Interviewer: The target is a four-helix bundle protein from Weeksellaceae, possibly a single domain of it: MNKIKINLDKSNLNAIVYILMNFEIPVEASNFAFKALLSICEDVCIKLEKKAITERKNTKNFNISLKYFEAFALENVLRLFLDQNNEEHYILNSARLVANQINAKL

The starting design is a 79-residue minibinder: MARFAKLLEEYDNKTRDELIELAMETGKKGGIDSKEIKKILRRVEDEAAKSSSDPAARDRIVREGIIGIIVILEHYYLH

How does it sit?

Designer: Every structure and outcome here is a computed prediction, with nothing measured in an assay. The binder's third helix runs across the target's Tyr68, Phe69, Ala36, Ser39 and Phe32, and forms a salt bridge to its Asp43. The fourth helix covers the target's Phe32, Ala33, Phe34, Leu37 and Phe72, which a binder loop also reaches.

Interviewer: The first trial changes the binder's isoleucine 40 to tyrosine. In helix 3, it rests against the target's Phe69 and Phe72. What happens?

Designer: The mutation is predicted to be severely damaging, and no reliable complex emerges. A large ring with a hydroxyl probably cannot fit where the compact isoleucine meets two phenylalanines.

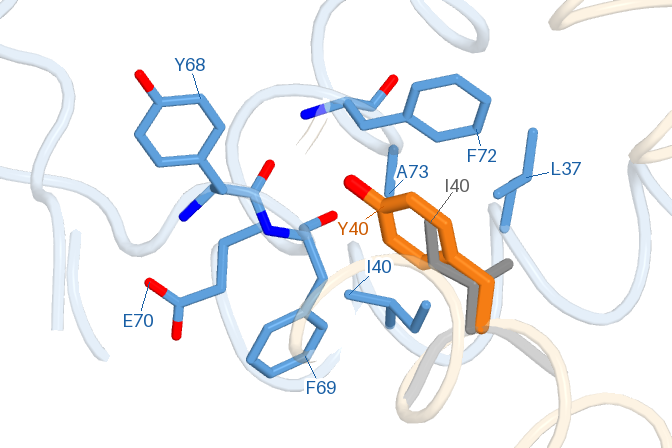
Isoleucine 40 to tyrosine, overlaid on the earlier pose near Phe69 and Phe72, with the old side chain gray, the new one orange and target residues blue. Here and below, any dashes link polar atoms that lie close in one sampled model; a bond that most other predictions lack is treated as absent in the text.

Interviewer: What about lysine 39 to valine, next door, where the lysine leans on the target's Phe69?

Designer: That is expected to help, and it becomes the working design. Valine keeps the same contact. A short, nonpolar side chain may suit that ring better than a flexible, charged one.

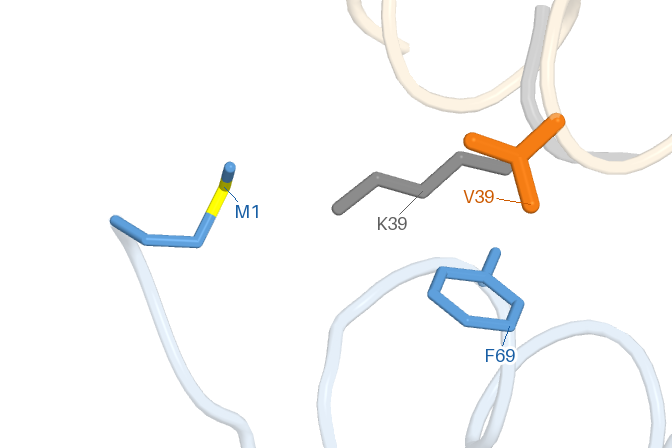
Lysine 39 to valine, with the target's Met1 and Phe69.

Interviewer: Now isoleucine 32 to methionine, with arginine 43 to lysine. The loop isoleucine touches the target's Phe72. The helix 3 arginine lies over its Ala36, Ser39 and Ile40, hydrogen bonding to Ser39 and pairing with Asp43.

Designer: The pair scores below the working design. Methionine adds the target's Tyr68, while lysine keeps the salt bridge but loses Ser39 entirely. That loss may be the cost, though the mutations aren't separated.

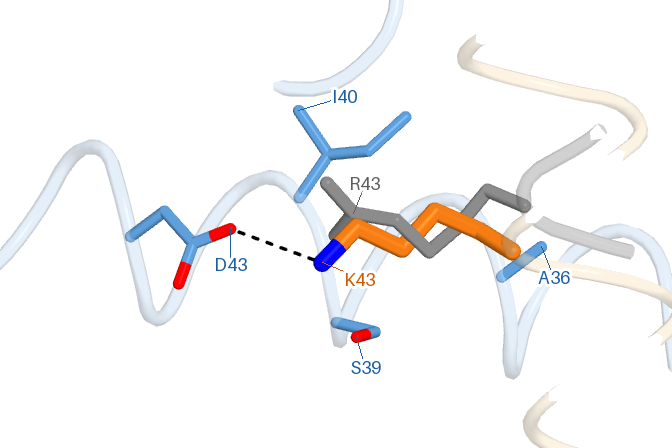
Arginine 43 to lysine, with the target's Ala36, Ser39, Ile40 and Asp43.

Interviewer: And alanine 48 to tyrosine with isoleucine 72 to threonine? The alanine, in helix 3, meets the target's Phe32. The isoleucine, in helix 4, meets its Phe34, Phe72 and Asn76.

Designer: They are predicted to weaken binding drastically, leaving no dependable placement. Tyrosine could crowd Phe32, and threonine brings a hydroxyl into a largely aromatic patch.

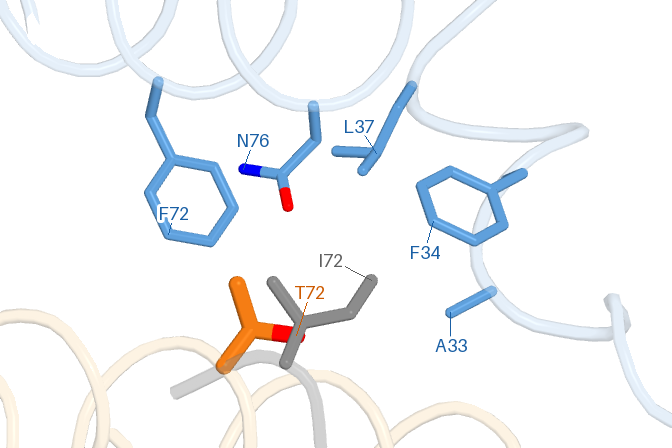
Isoleucine 72 to threonine, near the target's Phe34, Phe72 and Asn76.

Interviewer: Suppose it's isoleucine 72 to valine, with glutamate 47 to glutamine. That helix 3 glutamate contacts the target's Phe32 and hydrogen bonds to its Ser39.

Designer: This scores far below the working design. Glutamine only grazes the target and loses the hydrogen bond, while valine no longer reaches Asn76. Both helices seem to loosen their hold.

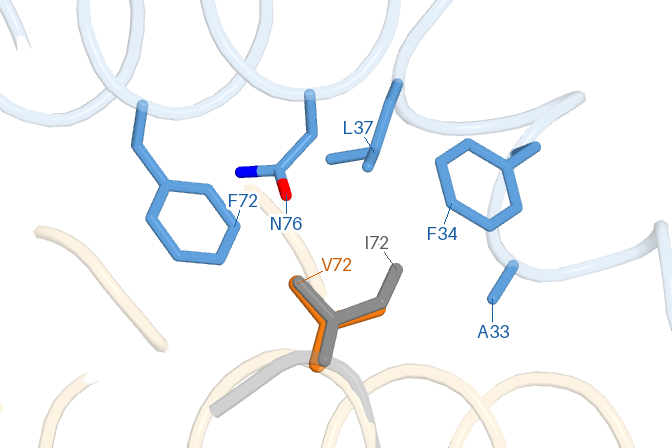
Isoleucine 72 to valine, near the target's Phe34, Phe72 and Asn76.

Interviewer: How about valine 44 to leucine and alanine 48 to glycine? These helix 3 residues touch the target's Ala36 and Phe32, respectively.

Designer: Together they are expected to hurt. Leucine reaches both target residues, but glycine hardly meets Phe32. Glycine also tends to destabilize helices, which may outweigh the added contact.

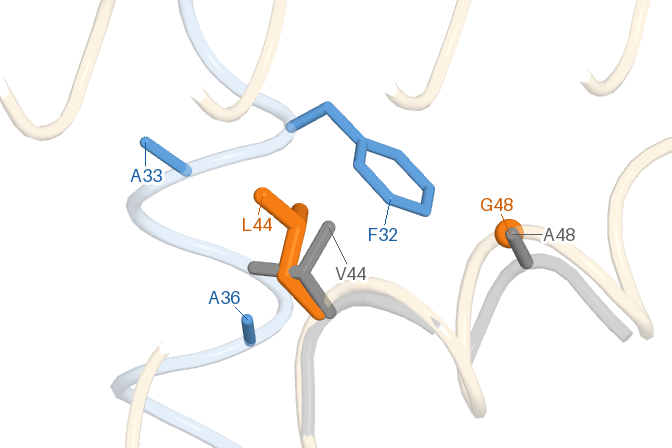
Valine 44 to leucine and alanine 48 to glycine, with the target's Phe32, Ala33 and Ala36.

Interviewer: The next trial combines glycine 30 to alanine, arginine 43 to lysine, valine 44 to isoleucine and glycine 65 to alanine. Gly30, in the loop, skims the target's Leu106, and Gly65, in helix 4, skims its Phe32 and Ala33. Arg43 and Val44 share its Ala36.

Designer: The set is predicted to weaken binding. Ala65 makes firmer contact, and positions 30 and 44 change little. Lysine again gives up the target's Ser39, however, and the binder's Ile32 comes off Phe72. Those losses plausibly dominate.

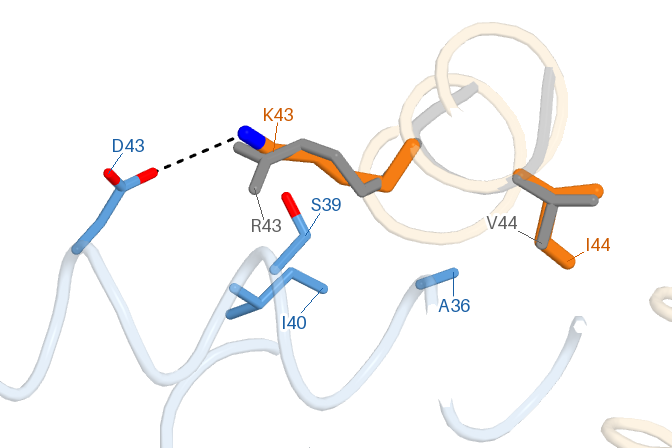
Arginine 43 to lysine and valine 44 to isoleucine, near the target's Ala36, Ser39 and Asp43.

Interviewer: Take methionine 1 to leucine, valine 39 to lysine, glutamate 47 to asparagine and alanine 48 to serine. Met1 brushes the target's Glu28, Val39 touches its Phe69, Glu47 its Phe32 and Ser39, and Ala48 its Phe32.

Designer: Heavy damage is predicted, with no trustworthy arrangement of the chains. Restoring lysine undoes an earlier gain, and two short polar residues may cover Phe32 poorly.

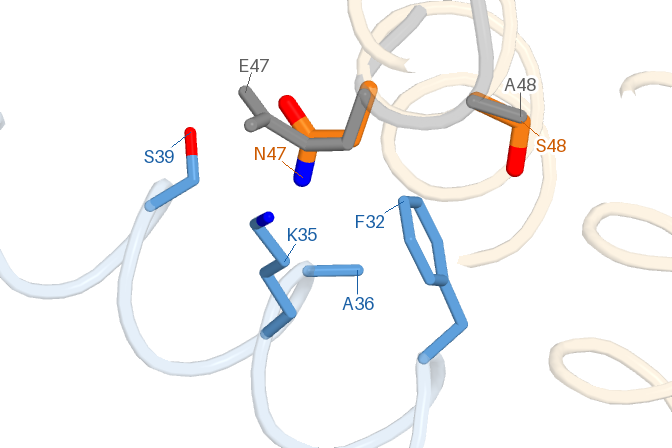
Glutamate 47 to asparagine and alanine 48 to serine, overlaid on the earlier pose near the target's Phe32 and Ser39.

Interviewer: Then glutamate 36 to alanine, alanine 48 to phenylalanine, isoleucine 61 to leucine and glycine 65 to serine. Glu36, in helix 3, touches the target's Met1, Tyr68 and Phe69, and hydrogen bonds to the Phe69 backbone. The other three surround its Phe32.

Designer: These are expected to hurt badly. Alanine loses the hydrogen bond. The other three all contact Phe32, but the binder's Glu47 and Ser51 leave it, suggesting that added bulk displaces them.

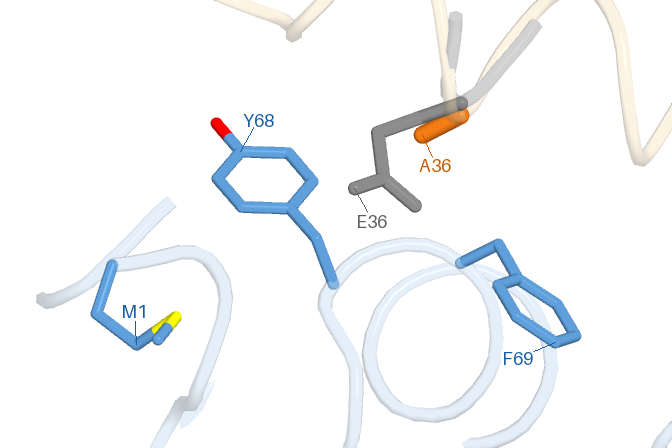
Glutamate 36 to alanine, with the target's Met1, Tyr68 and Phe69.

Interviewer: What of glycine 31 to alanine, arginine 43 to tyrosine, isoleucine 61 to methionine and isoleucine 72 to tyrosine? The loop glycine grazes the target's Tyr68, and Arg43 bonds to its Ser39 and Asp43. In helix 4, Ile61 touches its Phe32, and Ile72 its Phe34, Phe72 and Asn76.

Designer: The combination is predicted to be advantageous, and all four enter the working design. Ala31 settles against the target's Tyr68 and Leu106. Tyr43 covers Ala36, Ser39 and Ile40 and hydrogen bonds to Asp43, so the salt bridge is dispensable here. Met61 stays on Phe32, and Tyr72 trades Phe34 for Ala33 and Leu37. Broader packing is a likely reason, but no single mutation can be credited.

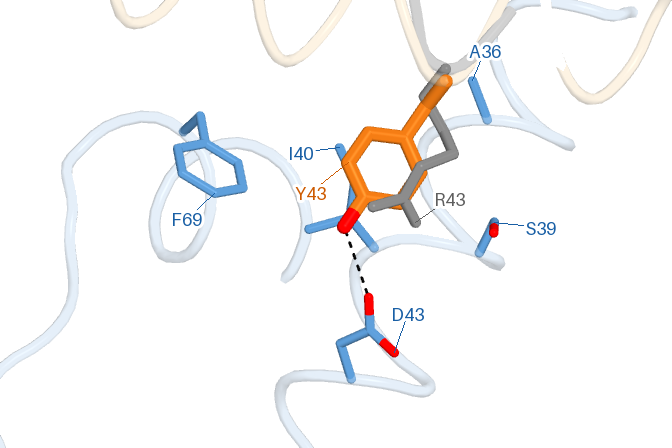
Arginine 43 to tyrosine, near the target's Ala36, Ser39, Ile40 and Asp43.

Interviewer: And glutamate 47 to methionine alone? The glutamate now touches the target's Phe32, Lys35 and Ser39.

Designer: It scores below the working design. Methionine keeps Phe32 and Lys35 but loses Ser39. A carboxylate probably suits the neighboring lysine and serine better.

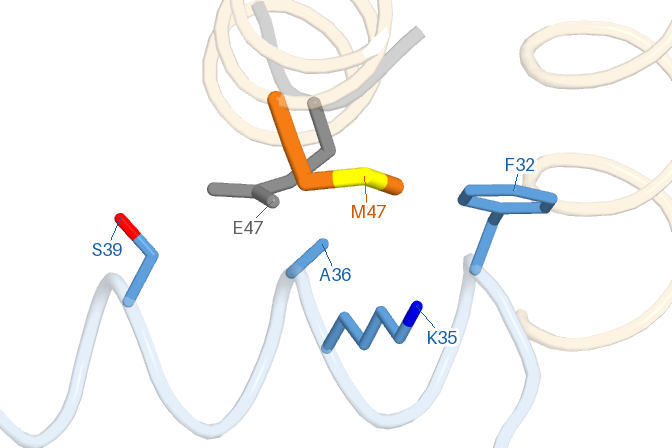
Glutamate 47 to methionine, near the target's Phe32, Lys35 and Ser39.

Interviewer: How does tyrosine 72 to asparagine fare? The ring spans the target's Ala33, Leu37, Phe72 and Asn76.

Designer: Binding is predicted to weaken. Asparagine retains only Phe72 and Asn76, and the binder's Tyr76 loses its hydrogen bond to the target's Glu75. A small polar residue seems to leave this hydrophobic patch underfilled.

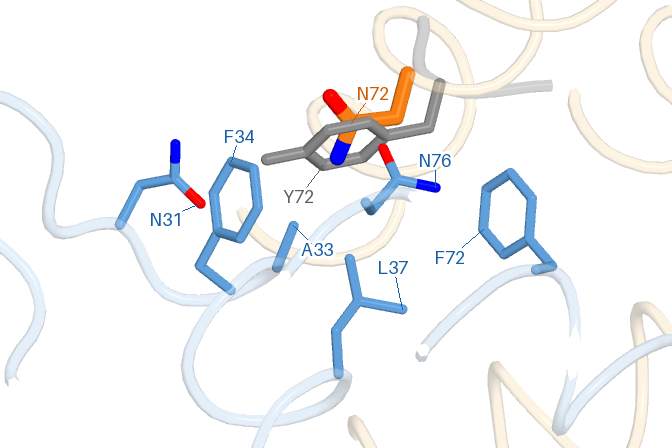
Tyrosine 72 to asparagine, near the target's Ala33, Leu37, Phe72 and Asn76.

Interviewer: Consider isoleucine 32 to valine with leucine 73 to methionine, in the loop and helix 4. Both touch the target's Phe72.

Designer: That is expected to hurt. Methionine holds the contact, but valine shifts to Tyr68, and the binder's Ala31 loses both its partners. The shorter side chain may unseat the loop.

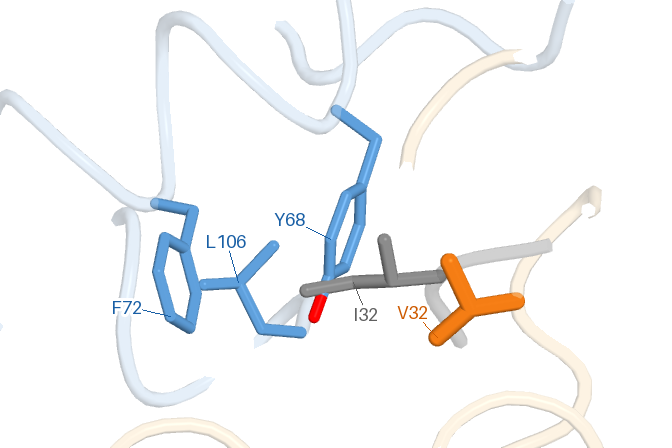
Isoleucine 32 to valine, with the target's Tyr68, Phe72 and Leu106.

Interviewer: Another trial makes glutamate 47 to leucine, serine 51 to histidine, isoleucine 69 to tyrosine and tyrosine 72 to phenylalanine. The first two, in helix 3, share the target's Phe32. The others, in helix 4, share its Ala33 and Leu37.

Designer: This scores far below the working design and yields no credible complex. New rings at 51 and 69 could overcrowd the interface, and the carboxylate at 47 is gone. The phenylalanine can't be judged separately.

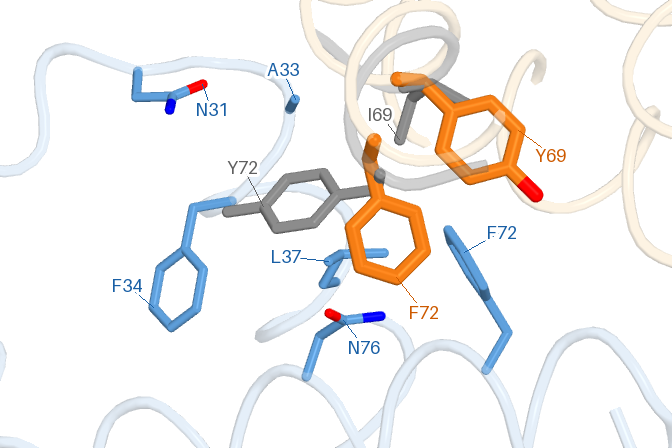
Tyrosine 72 to phenylalanine and isoleucine 69 to tyrosine, overlaid on the earlier pose near the target's Ala33, Leu37 and Phe72.

Interviewer: What about glutamate 36 to tyrosine? The glutamate lies against the target's Tyr68 and Phe69, bonding to the Phe69 backbone.

Designer: It is predicted to weaken binding sharply. Tyrosine adds contacts with the target's Asn2 and Lys67, and its hydrogen bond goes to the Asn2 backbone instead. The bond to Phe69 apparently matters more than the extra surface.

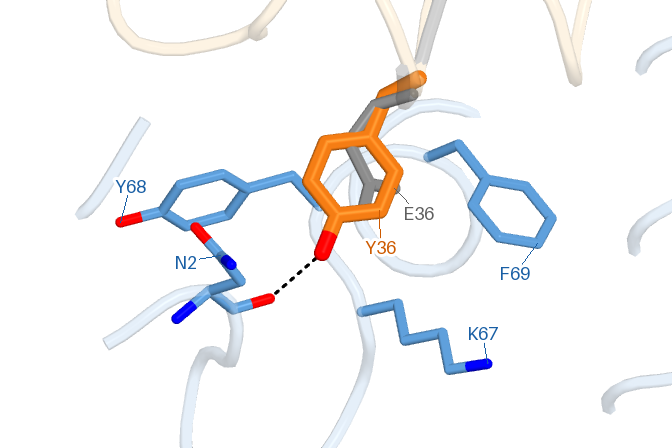
Glutamate 36 to tyrosine, with the target's Asn2, Lys67, Tyr68 and Phe69.

Interviewer: And from that same glutamate, glutamate 36 to lysine, with alanine 48 to arginine? The alanine now only skims the target's Phe32.

Designer: The pair is predicted to be very damaging, and the binder's position becomes uncertain. Lysine cannot accept a backbone hydrogen bond, and both new positive charges may sit badly near the target's lysines.

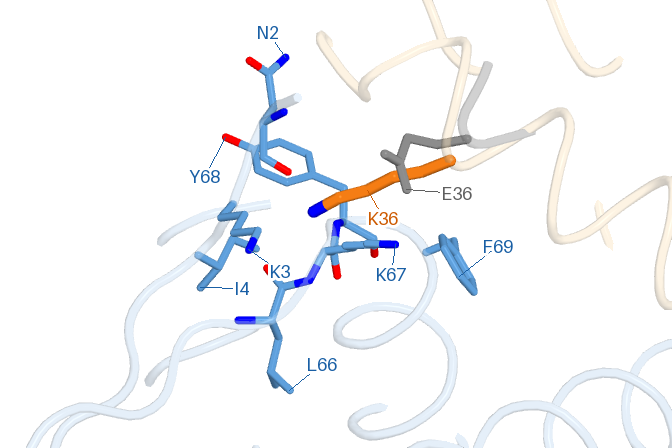
Glutamate 36 to lysine, overlaid on the earlier pose near the target's Lys67, Tyr68 and Phe69.

Interviewer: Next is alanine 48 to tyrosine, beside the target's Phe32, with tyrosine 72 to leucine, over its Ala33, Leu37, Phe72 and Asn76.

Designer: They are expected to hurt considerably. Tyr48 contacts Phe32, and leucine meets Phe34 and Phe72, but the binder's Ala31 and Ile32 lose their contacts. Bulk at 48 may tilt the binder, lifting that loop.

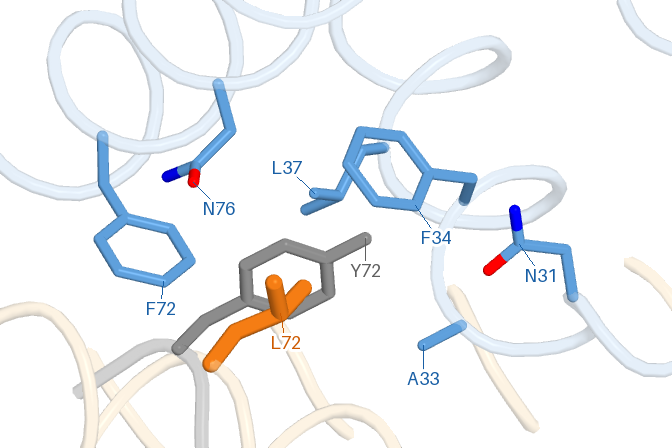
Tyrosine 72 to leucine, near the target's Phe34, Leu37 and Phe72.

Interviewer: What if tyrosine 72 to leucine, at that same patch, comes with isoleucine 32 to methionine, where the isoleucine touches the target's Phe72?

Designer: This scores above the working design and replaces it. Methionine spans the target's Tyr68, Phe69 and Phe72, while leucine meets Phe34, Phe72 and Asn76. Flexible methionine probably fits the aromatic cluster well. Both mutations appeared in poorer variants, which casts suspicion on their partners there, Lys43 and Tyr48, although the background matters too.

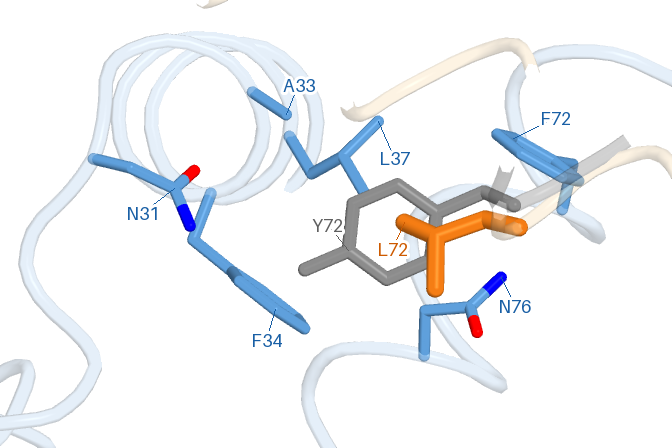
Tyrosine 72 to leucine, near the target's Phe34, Phe72 and Asn76.

Interviewer: And tyrosine 43 to isoleucine with isoleucine 69 to tryptophan? Tyr43 covers the target's Ala36, Ser39 and Ile40 and bonds to its Asp43. Ile69 touches its Ala33 and Leu37.

Designer: A steep weakening of binding is predicted, without a convincing complex. Isoleucine cannot hydrogen bond to Asp43, and tryptophan may be too large for its site.

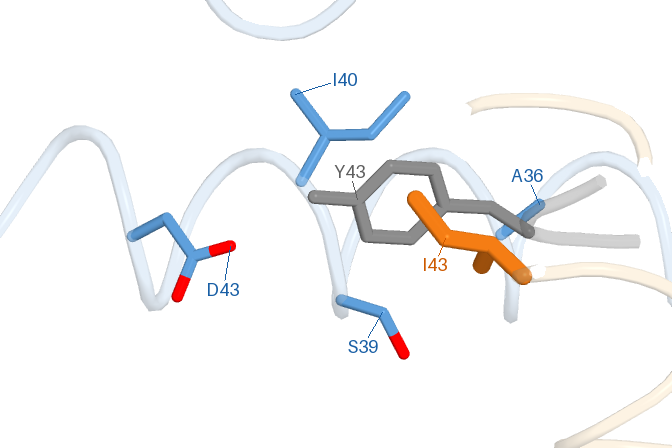
Tyrosine 43 to isoleucine, with the target's Ala36, Ser39, Ile40 and Asp43.

Interviewer: Which design is best overall?

Designer: The one carrying Ala31, Met32, Val39, Tyr43, Met61 and Leu72. It scores far above the start, with a confidently modelled interface: MARFAKLLEEYDNKTRDELIELAMETGKKGAMDSKEIKVILRYVEDEAAKSSSDPAARDRMVREGIIGIIVLLEHYYLH

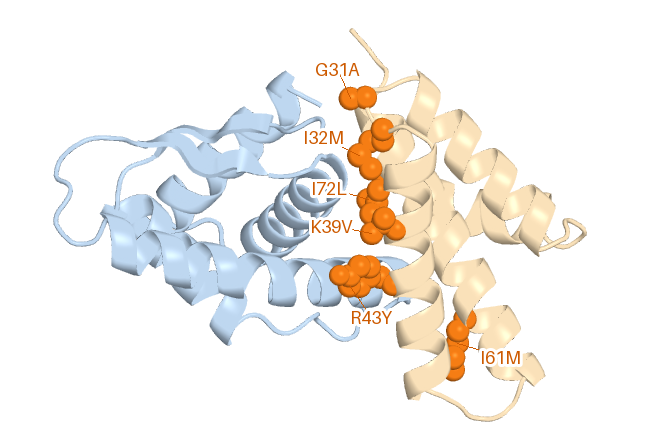
The final complex, with the target pale blue, the binder pale orange and side chains that differ from the start as orange spheres.

Interviewer: So what does this target want from a binder?

Designer: The predictions favor nonpolar side chains of modest size against its aromatic residues. The binder's Ala31, Met32, Val39, Ile40, Leu72 and Leu73 cover the target's Tyr68, Phe69 and Phe72. Met61 meets its Phe32, and Val44 and Ile69 cover its Ala36, Ala33 and Leu37.

They also favor polar groups at particular places: the binder's Glu36 for the Phe69 backbone, Tyr43 for Asp43, Glu47 beside Lys35 and Ser39, and Tyr76 for Glu75 and Asn76.

The clearest things to avoid are tyrosine at binder positions 36 or 40, methionine at 47 and asparagine at 72. Lysine at 43, anything but alanine at 48 and large rings at 69 also look unfavorable, though they appear only alongside other mutations.